# Substitutions in a nanobody designed against dihydroneopterin aldolase

Target, dihydroneopterin aldolase from Sphingomonadales: MGEPQYATRVRVRDLPLLADIGINPDEIGRRQPLVISVELLLSADRVDGIAETVDYRRVAQAAEDLALVHIPLIETFAQRLGERCLDFSMVVEARVSVDKPFALTRGLAGVEVVVVRR

Starting nanobody, numbered sequentially along the chain: QVQLVESGGGLVQPGGSLRLSCAASGFTYDPYWDNWVRQPPGKGLEWVSGISTKSGWITYADSVEGRFTIIRDNDKKMVYLQMTSLKTEDTAVYYCARYNVGRSERTLQHEGQGTQVTVSS

Computed backbone of the complex, before any changes:
Amino acid sequence: MGEPQYATRVRVRDLPLLADIGINPDEIGRRQPLVISVELLLSADRVDGIAETVDYRRVAQAAEDLALVHIPLIETFAQRLGERCLDFSMVVEARVSVDKPFALTRGLAGVEVVVVRR
Amino acid sequence: QVQLVESGGGLVQPGGSLRLSCAASGFTYDPYWDNWVRQPPGKGLEWVSGISTKSGWITYADSVEGRFTIIRDNDKKMVYLQMTSLKTEDTAVYYCARYNVGRSERTLQHEGQGTQVTVSS
Repeated sequence: MGEPQYATRVRVRDLPLLADIGINPDEIGRRQPLVISVELLLSADRVDGIAETVDYRRVAQAAEDLALVHIPLIETFAQRLGERCLDFSMVVEARVSVDKPFALTRGLAGVEVVVVRR
Repeated sequence: QVQLVESGGGLVQPGGSLRLSCAASGFTYDPYWDNWVRQPPGKGLEWVSGISTKSGWITYADSVEGRFTIIRDNDKKMVYLQMTSLKTEDTAVYYCARYNVGRSERTLQHEGQGTQVTVSS
């Protein structure tokens, strides 16, 4: 039996933040909550040092930075956050989930985007 | 399962104050975030304020910041919205809603009838 192989994901789950999001007239210029989750697949088989992983606090900061400007669609927010996560050289795939809790009078609206390094 | 019941609405003049109450019953194992949302006449839902389980995250919509205060009393299983400096634009039906987070499937609960706030001269 050979040595085990690893697949390591760094995770931020259920990060609430206020964002200027949406295209409806009653949304523009008003911040509303989004709930963000991110899973990042690392390139290294085994993680032996900090150079081979991502500080999840930097992931949370990237989401907060995107929330500072108006973005019309939660799909776009998720796509941009995934792209920002791929700026970390050790990340090969970013899975981003964005819930928009109060978009519907009933139910829970959201998107999930997977961004993969080419 | 948790039930949320709103109360405390009424008719007030501009500049007045009201305190809305949200009584929670039932039990949940997951962390959660409680919110006030409102529906102005003929409009969709507008988020007003949110507070986490241990009050570690408290936020307000820009339109109410400085005028409204959200308060949690875990012993009484109550969430309040203290409203001051009320404006005619604050007229709406107000609902409380609980967003459950954590390892369980995410859910949003808001089945109460709401409480009417009317701000009029």

All structures and effects on binding were computed, and none was measured in an experiment.

## W57R and R106Y

The paired substitutions W57R and R106Y in the binder were predicted to weaken binding greatly. In the parent sequence, Trp57 lay against target Pro16, while binder Arg106 formed a salt bridge with target Asp14 and a hydrogen bond with target Ser37, close to the like charge of target Arg13. The mutant could not be placed reliably on the target, and either the lost aromatic surface or the lost polar contacts may have contributed.

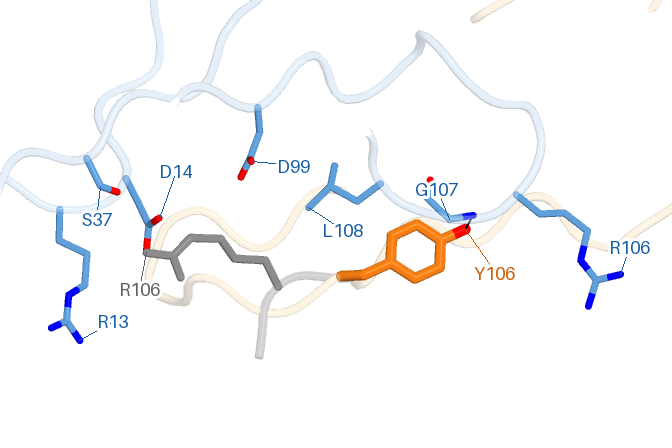
Binder R106Y is shown near target Arg13, Asp14, Ser37 and Asp99, with the old side chain gray, the new one orange and target residues blue. Here and below, any dashes link polar atoms that lie close in one sampled model; the text follows the consensus of the predictions, so the two can differ.

## N35V and H110Q

Engineered into the parent sequence, N35V and H110Q sharply loosened predicted binding. Binder Asn35 had rested on target Phe102, and binder His110 had contacted target Thr105 and hydrogen-bonded to its backbone. No dependable complex emerged, so the effects of the branched valine and the lost imidazole ring could not be separated.

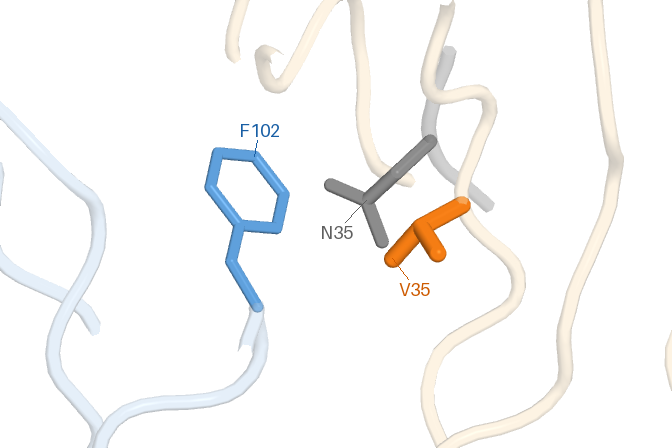
Binder N35V is shown beside target Phe102.

## V101A

Engagement of the target by the V101A mutant was predicted to wane. Binder Val101 had packed against Asp14 in a target strand. The mutant's placement was uncertain, but alanine was probably too short to cover the same surface.

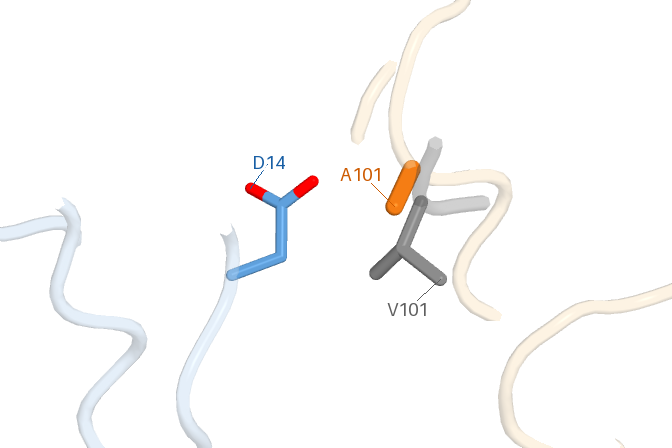
Binder V101A is shown beside target Asp14.

## N35F

What N35F produced was essentially unaltered predicted binding. The new ring kept the contact with target Phe102 and also reached target Pro33, while binder Leu108 replaced binder Tyr99 against target Pro101. The site accommodated a large nonpolar side chain without evident benefit, and the parent sequence was retained.

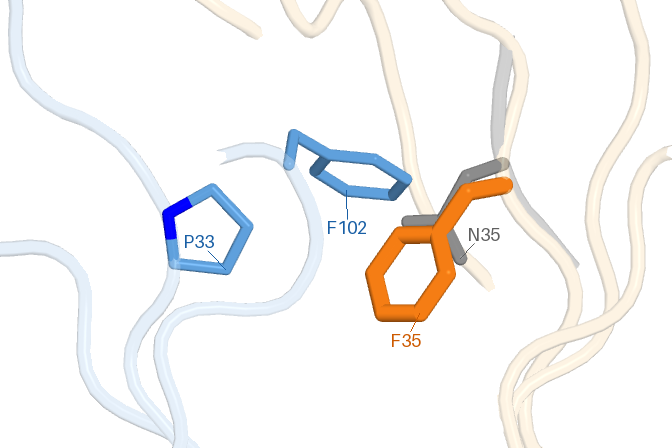
Binder N35F is shown with target Pro33 and Phe102.

## R106S and L108D

Introduced together, R106S and L108D were a neutral change for modelled binding and were not kept. Binder Ser106 gave up the bonds to target Asp14 and Ser37, and binder Asp108 lost contact with target Phe102, which binder Ala97 now touched. That new contact and relief of the repulsion from target Arg13 may have offset the losses.

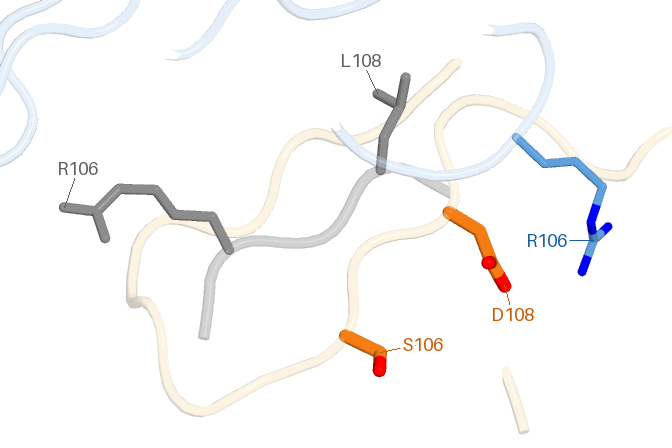
Binder R106S and L108D are shown near target Arg106, with the old binder superimposed on the new pose.

## V101L and R103G

The loop substitutions V101L and R103G in the binder strengthened predicted binding, and both entered the parent sequence. Leu101 lay against target Asp14, as valine had. Binder Arg103 had made no lasting contact, whereas the Gly103 backbone hydrogen-bonded to target Arg13. Removing a bulky positive side chain may have let the loop approach that arginine, although the larger leucine could also have helped.

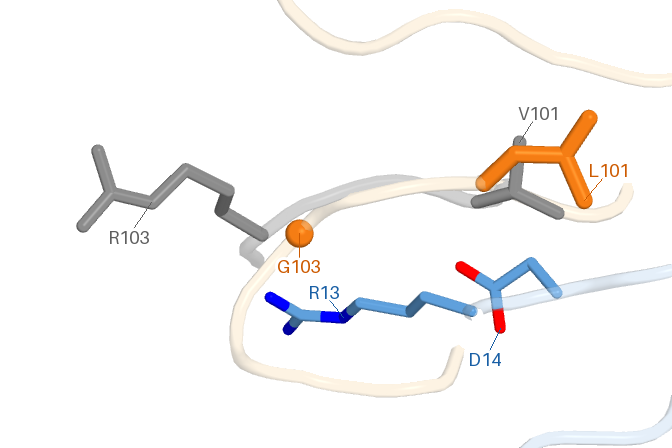
Binder V101L and R103G are shown with target Arg13 and Asp14.

## H110A

Built into the new parent sequence, H110A roughly preserved computed binding and was not carried forward. Binder His110 by now only grazed target Thr105, so little was apparently lost when alanine made no contact. Elsewhere, binder Glu46 gained packing against target Arg30.

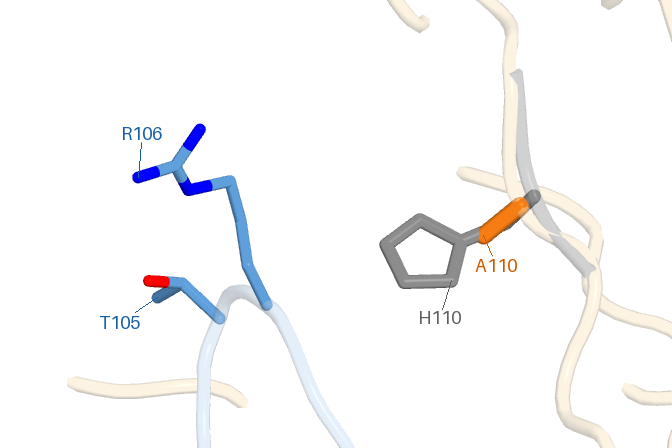
Binder H110A is shown near target Thr105 and Arg106.

## Y99R and G102E

Engagement by the Y99R and G102E double mutant fell steeply in the prediction. Binder Tyr99 had covered target Val35, Pro101 and Leu108 and hydrogen-bonded to target Asp99, while the backbone of binder Gly102 had bonded to target Asp14. No reliable arrangement was found for the mutant. Arginine may have suited the nonpolar patch poorly, and glutamate may have been repelled by target Asp14.

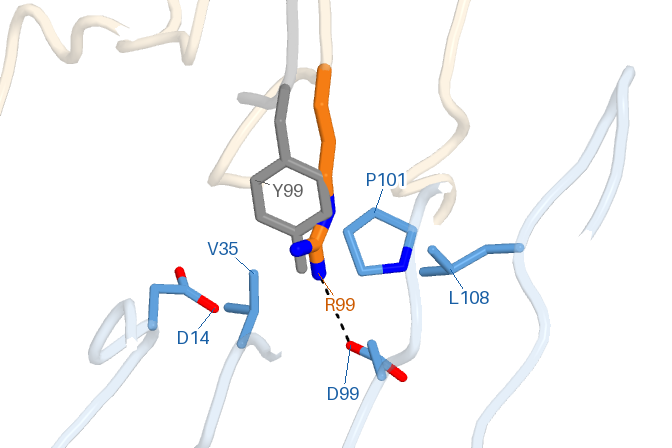
Binder Y99R is shown among target Asp14, Val35, Asp99, Pro101 and Leu108.

## L108V

L108V yielded about the same predicted binding and was not adopted. Valine still reached target Phe102, and binder Glu46 again gained packing against target Arg30. Together with the earlier aspartate mutant, this suggested that binder position 108 was permissive.

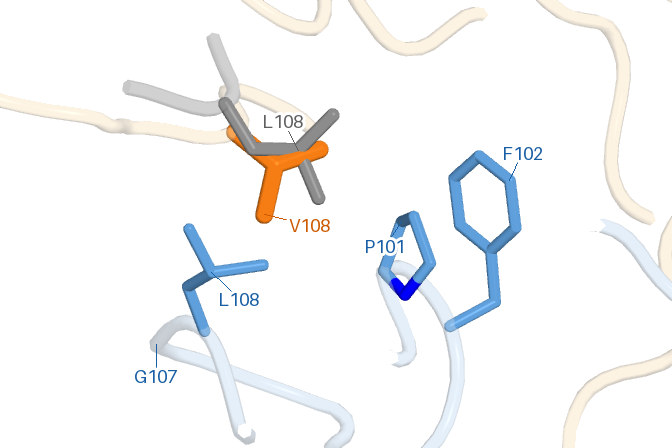
Binder L108V is shown with target Pro101, Phe102, Gly107 and Leu108.

## W57Y and R106D

Introduced into this binder, W57Y and R106D were a major setback for expected binding. Binder Trp57 had spanned target Pro16, Leu17 and Leu18, and binder Arg106 had paired with target Asp14, but the mutant had no well-defined position on the target. Since Arg106 had been expendable in the serine mutant, the smaller ring at 57 or a new negative charge near target Asp14 seemed a likelier cause than the lost salt bridge.

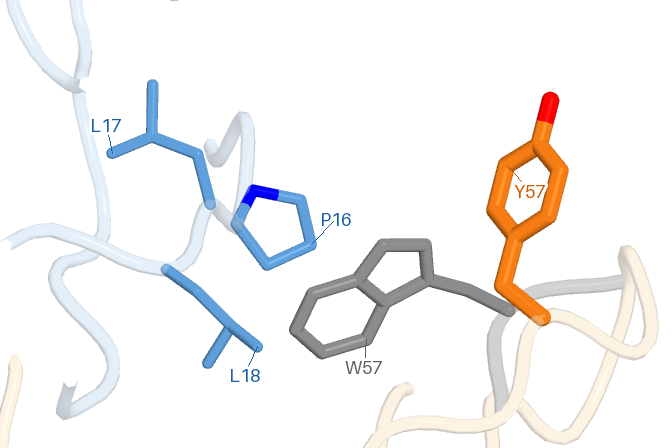
Binder W57Y is shown with target Pro16, Leu17 and Leu18, with the mutant superimposed on the earlier design's pose.

## P31N and Q109N

The two asparagine substitutions P31N and Q109N in the binder strengthened modelled binding and were both carried forward. Neither position touched the target consistently before or after. Binder Glu46 and Arg106 gained packing against target Arg30 and Asp14, respectively, but the Glu46 contact had also appeared in neutral mutants. The contacts did not clearly explain the gain.

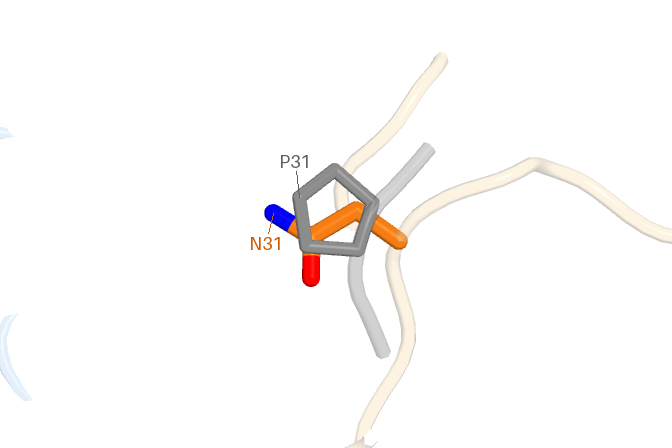
Binder P31N is shown with no target residue close enough to be drawn.

## S52V

Engineered into the parent sequence, S52V tightened predicted binding and was kept. Serine had made no stable contact, and valine only brushed target Pro16. However, binder Trp33 and Thr59 gained contact with target Leu18, and binder Trp57 with target Leu17, while binder Arg106 lost its packing and salt bridge with target Asp14. The nonpolar valine may have acted indirectly, settling neighboring side chains onto this hydrophobic strand.

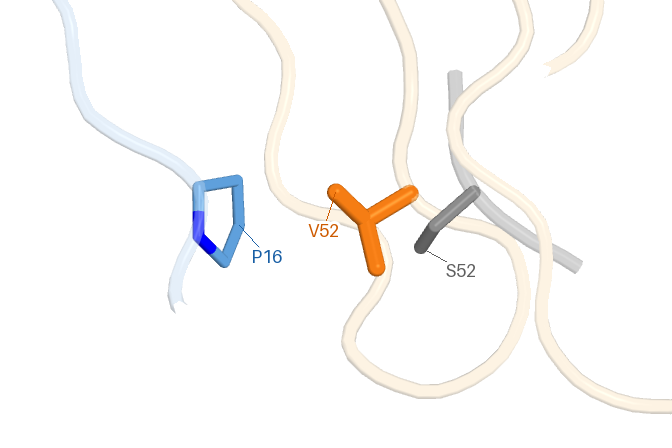
Binder S52V is shown beside target Pro16.

## W33P and L101T

Engagement of the target by the W33P and L101T mutant was computed to drop sharply. Binder Trp33 had covered target Pro16, Leu18, Pro33 and Val35, and binder Leu101 had lain against target Asp14. The mutant gave no trustworthy complex. Proline removed a broad ring and may have distorted the backbone, although the more polar threonine could have shared the blame.

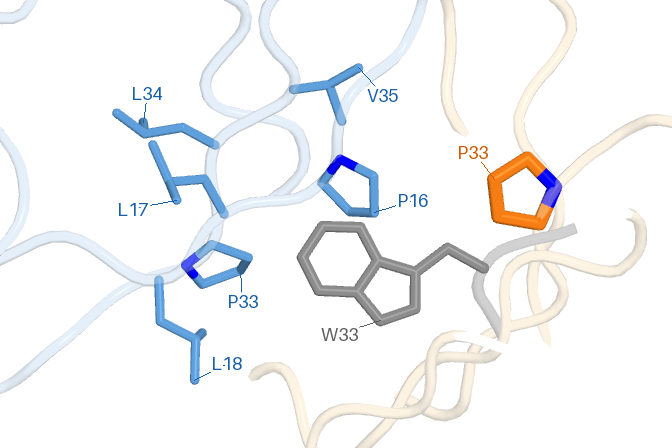
Binder W33P is shown facing target Pro16 to Leu18 and Pro33 to Val35.

## W57I and G102K

What W57I and G102K produced was much weaker predicted binding. Binder Ile57 lost the contacts with target Pro16 and Leu17, and binder Lys102 merely skimmed target Asp14 in place of glycine's backbone hydrogen bond. Binder Trp33 and Thr59 also left target Leu18, and the salt bridge from binder Glu46 to target Arg30 broke. Both charges had now fared poorly at binder position 102, hinting that glycine's small size or flexibility mattered, though neither was tested alone.

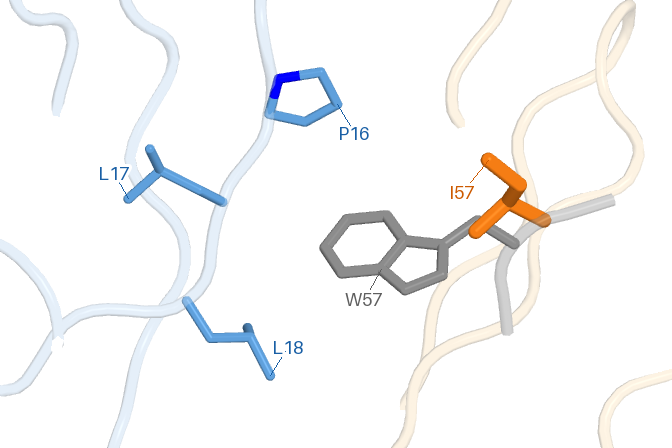
Binder W57I is shown with target Pro16, Leu17 and Leu18.

## N100Y

Introduced alone, N100Y was a neutral change for computed binding and was not retained. Tyrosine, like asparagine, made only marginal contact with target Asp14, so its ring apparently added little to the interface. A hydrogen bond gained between binder Arg106 and target Ser37 brought no evident advantage.

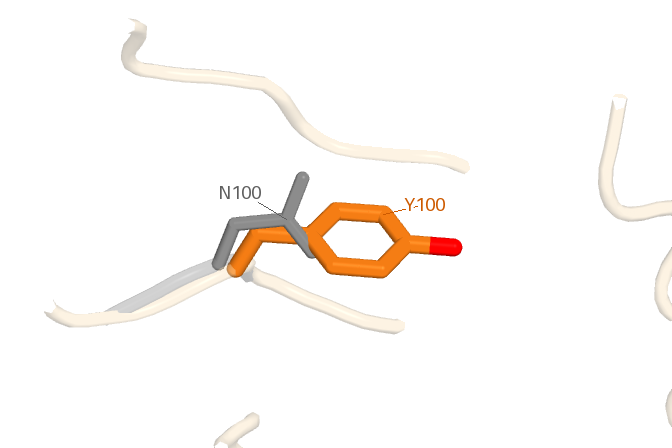
Binder N100Y is shown with no target residue near enough to be drawn.

## W33S and T59W

The combined substitutions W33S and T59W in the binder severely weakened predicted binding. Trp33 had bridged two stretches of target strand, and binder Thr59 had rested on target Leu18. The mutant could not be positioned with confidence. Serine probably left the hydrophobic patch uncovered, and the tryptophan at 59 may have failed to compensate or added crowding of its own.

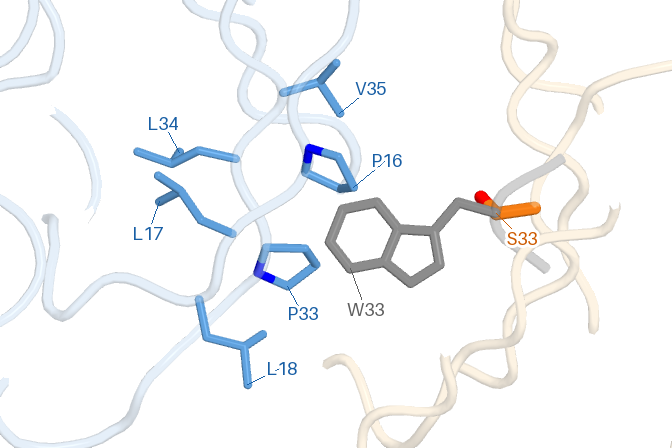
Binder W33S is shown opposite target Pro16 to Leu18 and Pro33 to Val35.

## W33F and T107S

Built into the parent sequence, W33F and T107S largely preserved modelled binding and were not kept. Binder Phe33 held target Pro16 and Pro33 but no longer reached target Leu18 or Val35, and the backbone of binder Tyr60 lost its hydrogen bond to target Arg31. Binder position 107 had no persistent contact in either form. A smaller aromatic ring appeared sufficient at position 33.

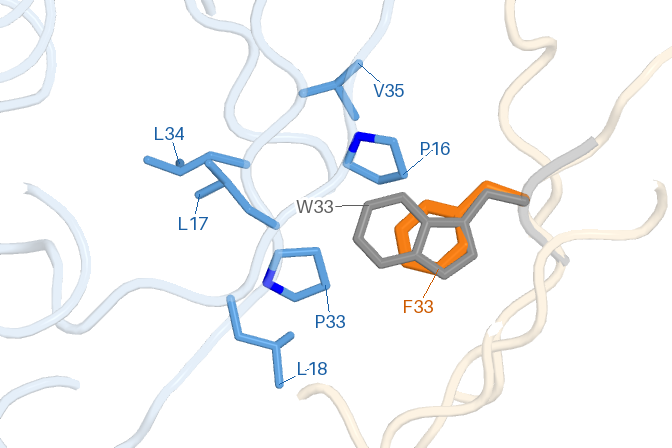
Binder W33F is shown with target Pro16 to Leu18 and Pro33 to Val35.

## W33M and T59I

Engagement by the W33M and T59I mutant was predicted to wane drastically. Binder Met33 only grazed target Pro16 and Val35, and binder Ile59 scarcely reached target Leu18. Binder Tyr60 lost its bond to target Arg31, and binder Arg106 moved its salt bridge from target Asp99 to Asp14, near the like-charged target Arg13. A flexible chain may have been a poor replacement for a flat ring, although the effect of Ile59 was not isolated.

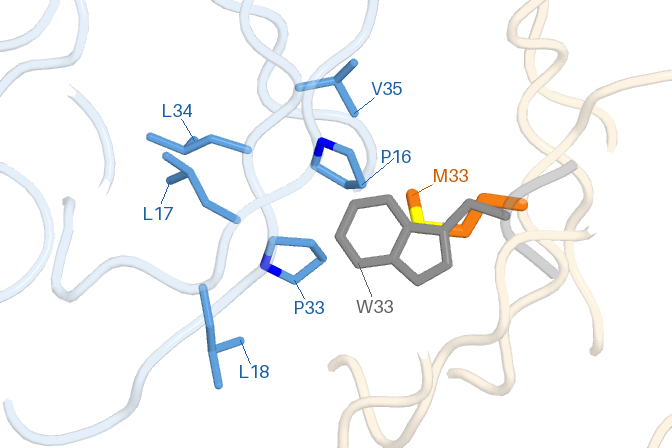
Binder W33M is shown near target Pro16 to Leu18 and Pro33 to Val35.

## The final sequence and the target's preferences

The best design carried P31N, S52V, V101L, R103G and Q109N. It was predicted to bind far better than the starting nanobody, and its interface was modelled with moderate confidence.

Final nanobody: QVQLVESGGGLVQPGGSLRLSCAASGFTYDNYWDNWVRQPPGKGLEWVSGIVTKSGWITYADSVEGRFTIIRDNDKKMVYLQMTSLKTEDTAVYYCARYNLGGSERTLNHEGQGTQVTVSS

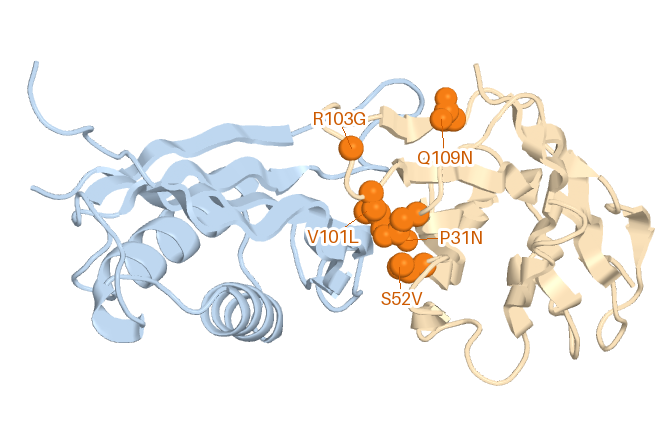
The whole final complex is shown with the target pale blue, the binder pale orange and the side chains that differ from the start as orange spheres.

The predictions favored aromatic cover for the target's nonpolar surface: tryptophan or phenylalanine at binder position 33 over target Pro16 and Pro33, binder Trp57 along target Pro16 and Leu17, and binder Tyr99 over target Val35, Pro101 and Leu108. Valine was preferred to serine at binder position 52. Binder Trp47, against target Leu18, Pro33 and Phe102, and the salt bridges from binder Glu46 and Asp62 to target Arg30 and Arg31 also belonged to the interface but were never varied.

Near target Arg13 and Asp14, the favored binder loop had an aliphatic side chain larger than alanine at 101, followed by two glycines. Binder positions 35, 100, 106, 108 and 110 each tolerated at least one substitution. The predictions disfavored mutants with a nonaromatic residue at 33, a replacement for Trp57 or Tyr99, or a charged residue at 102, although all of these came in pairs, so their individual costs remained inferred.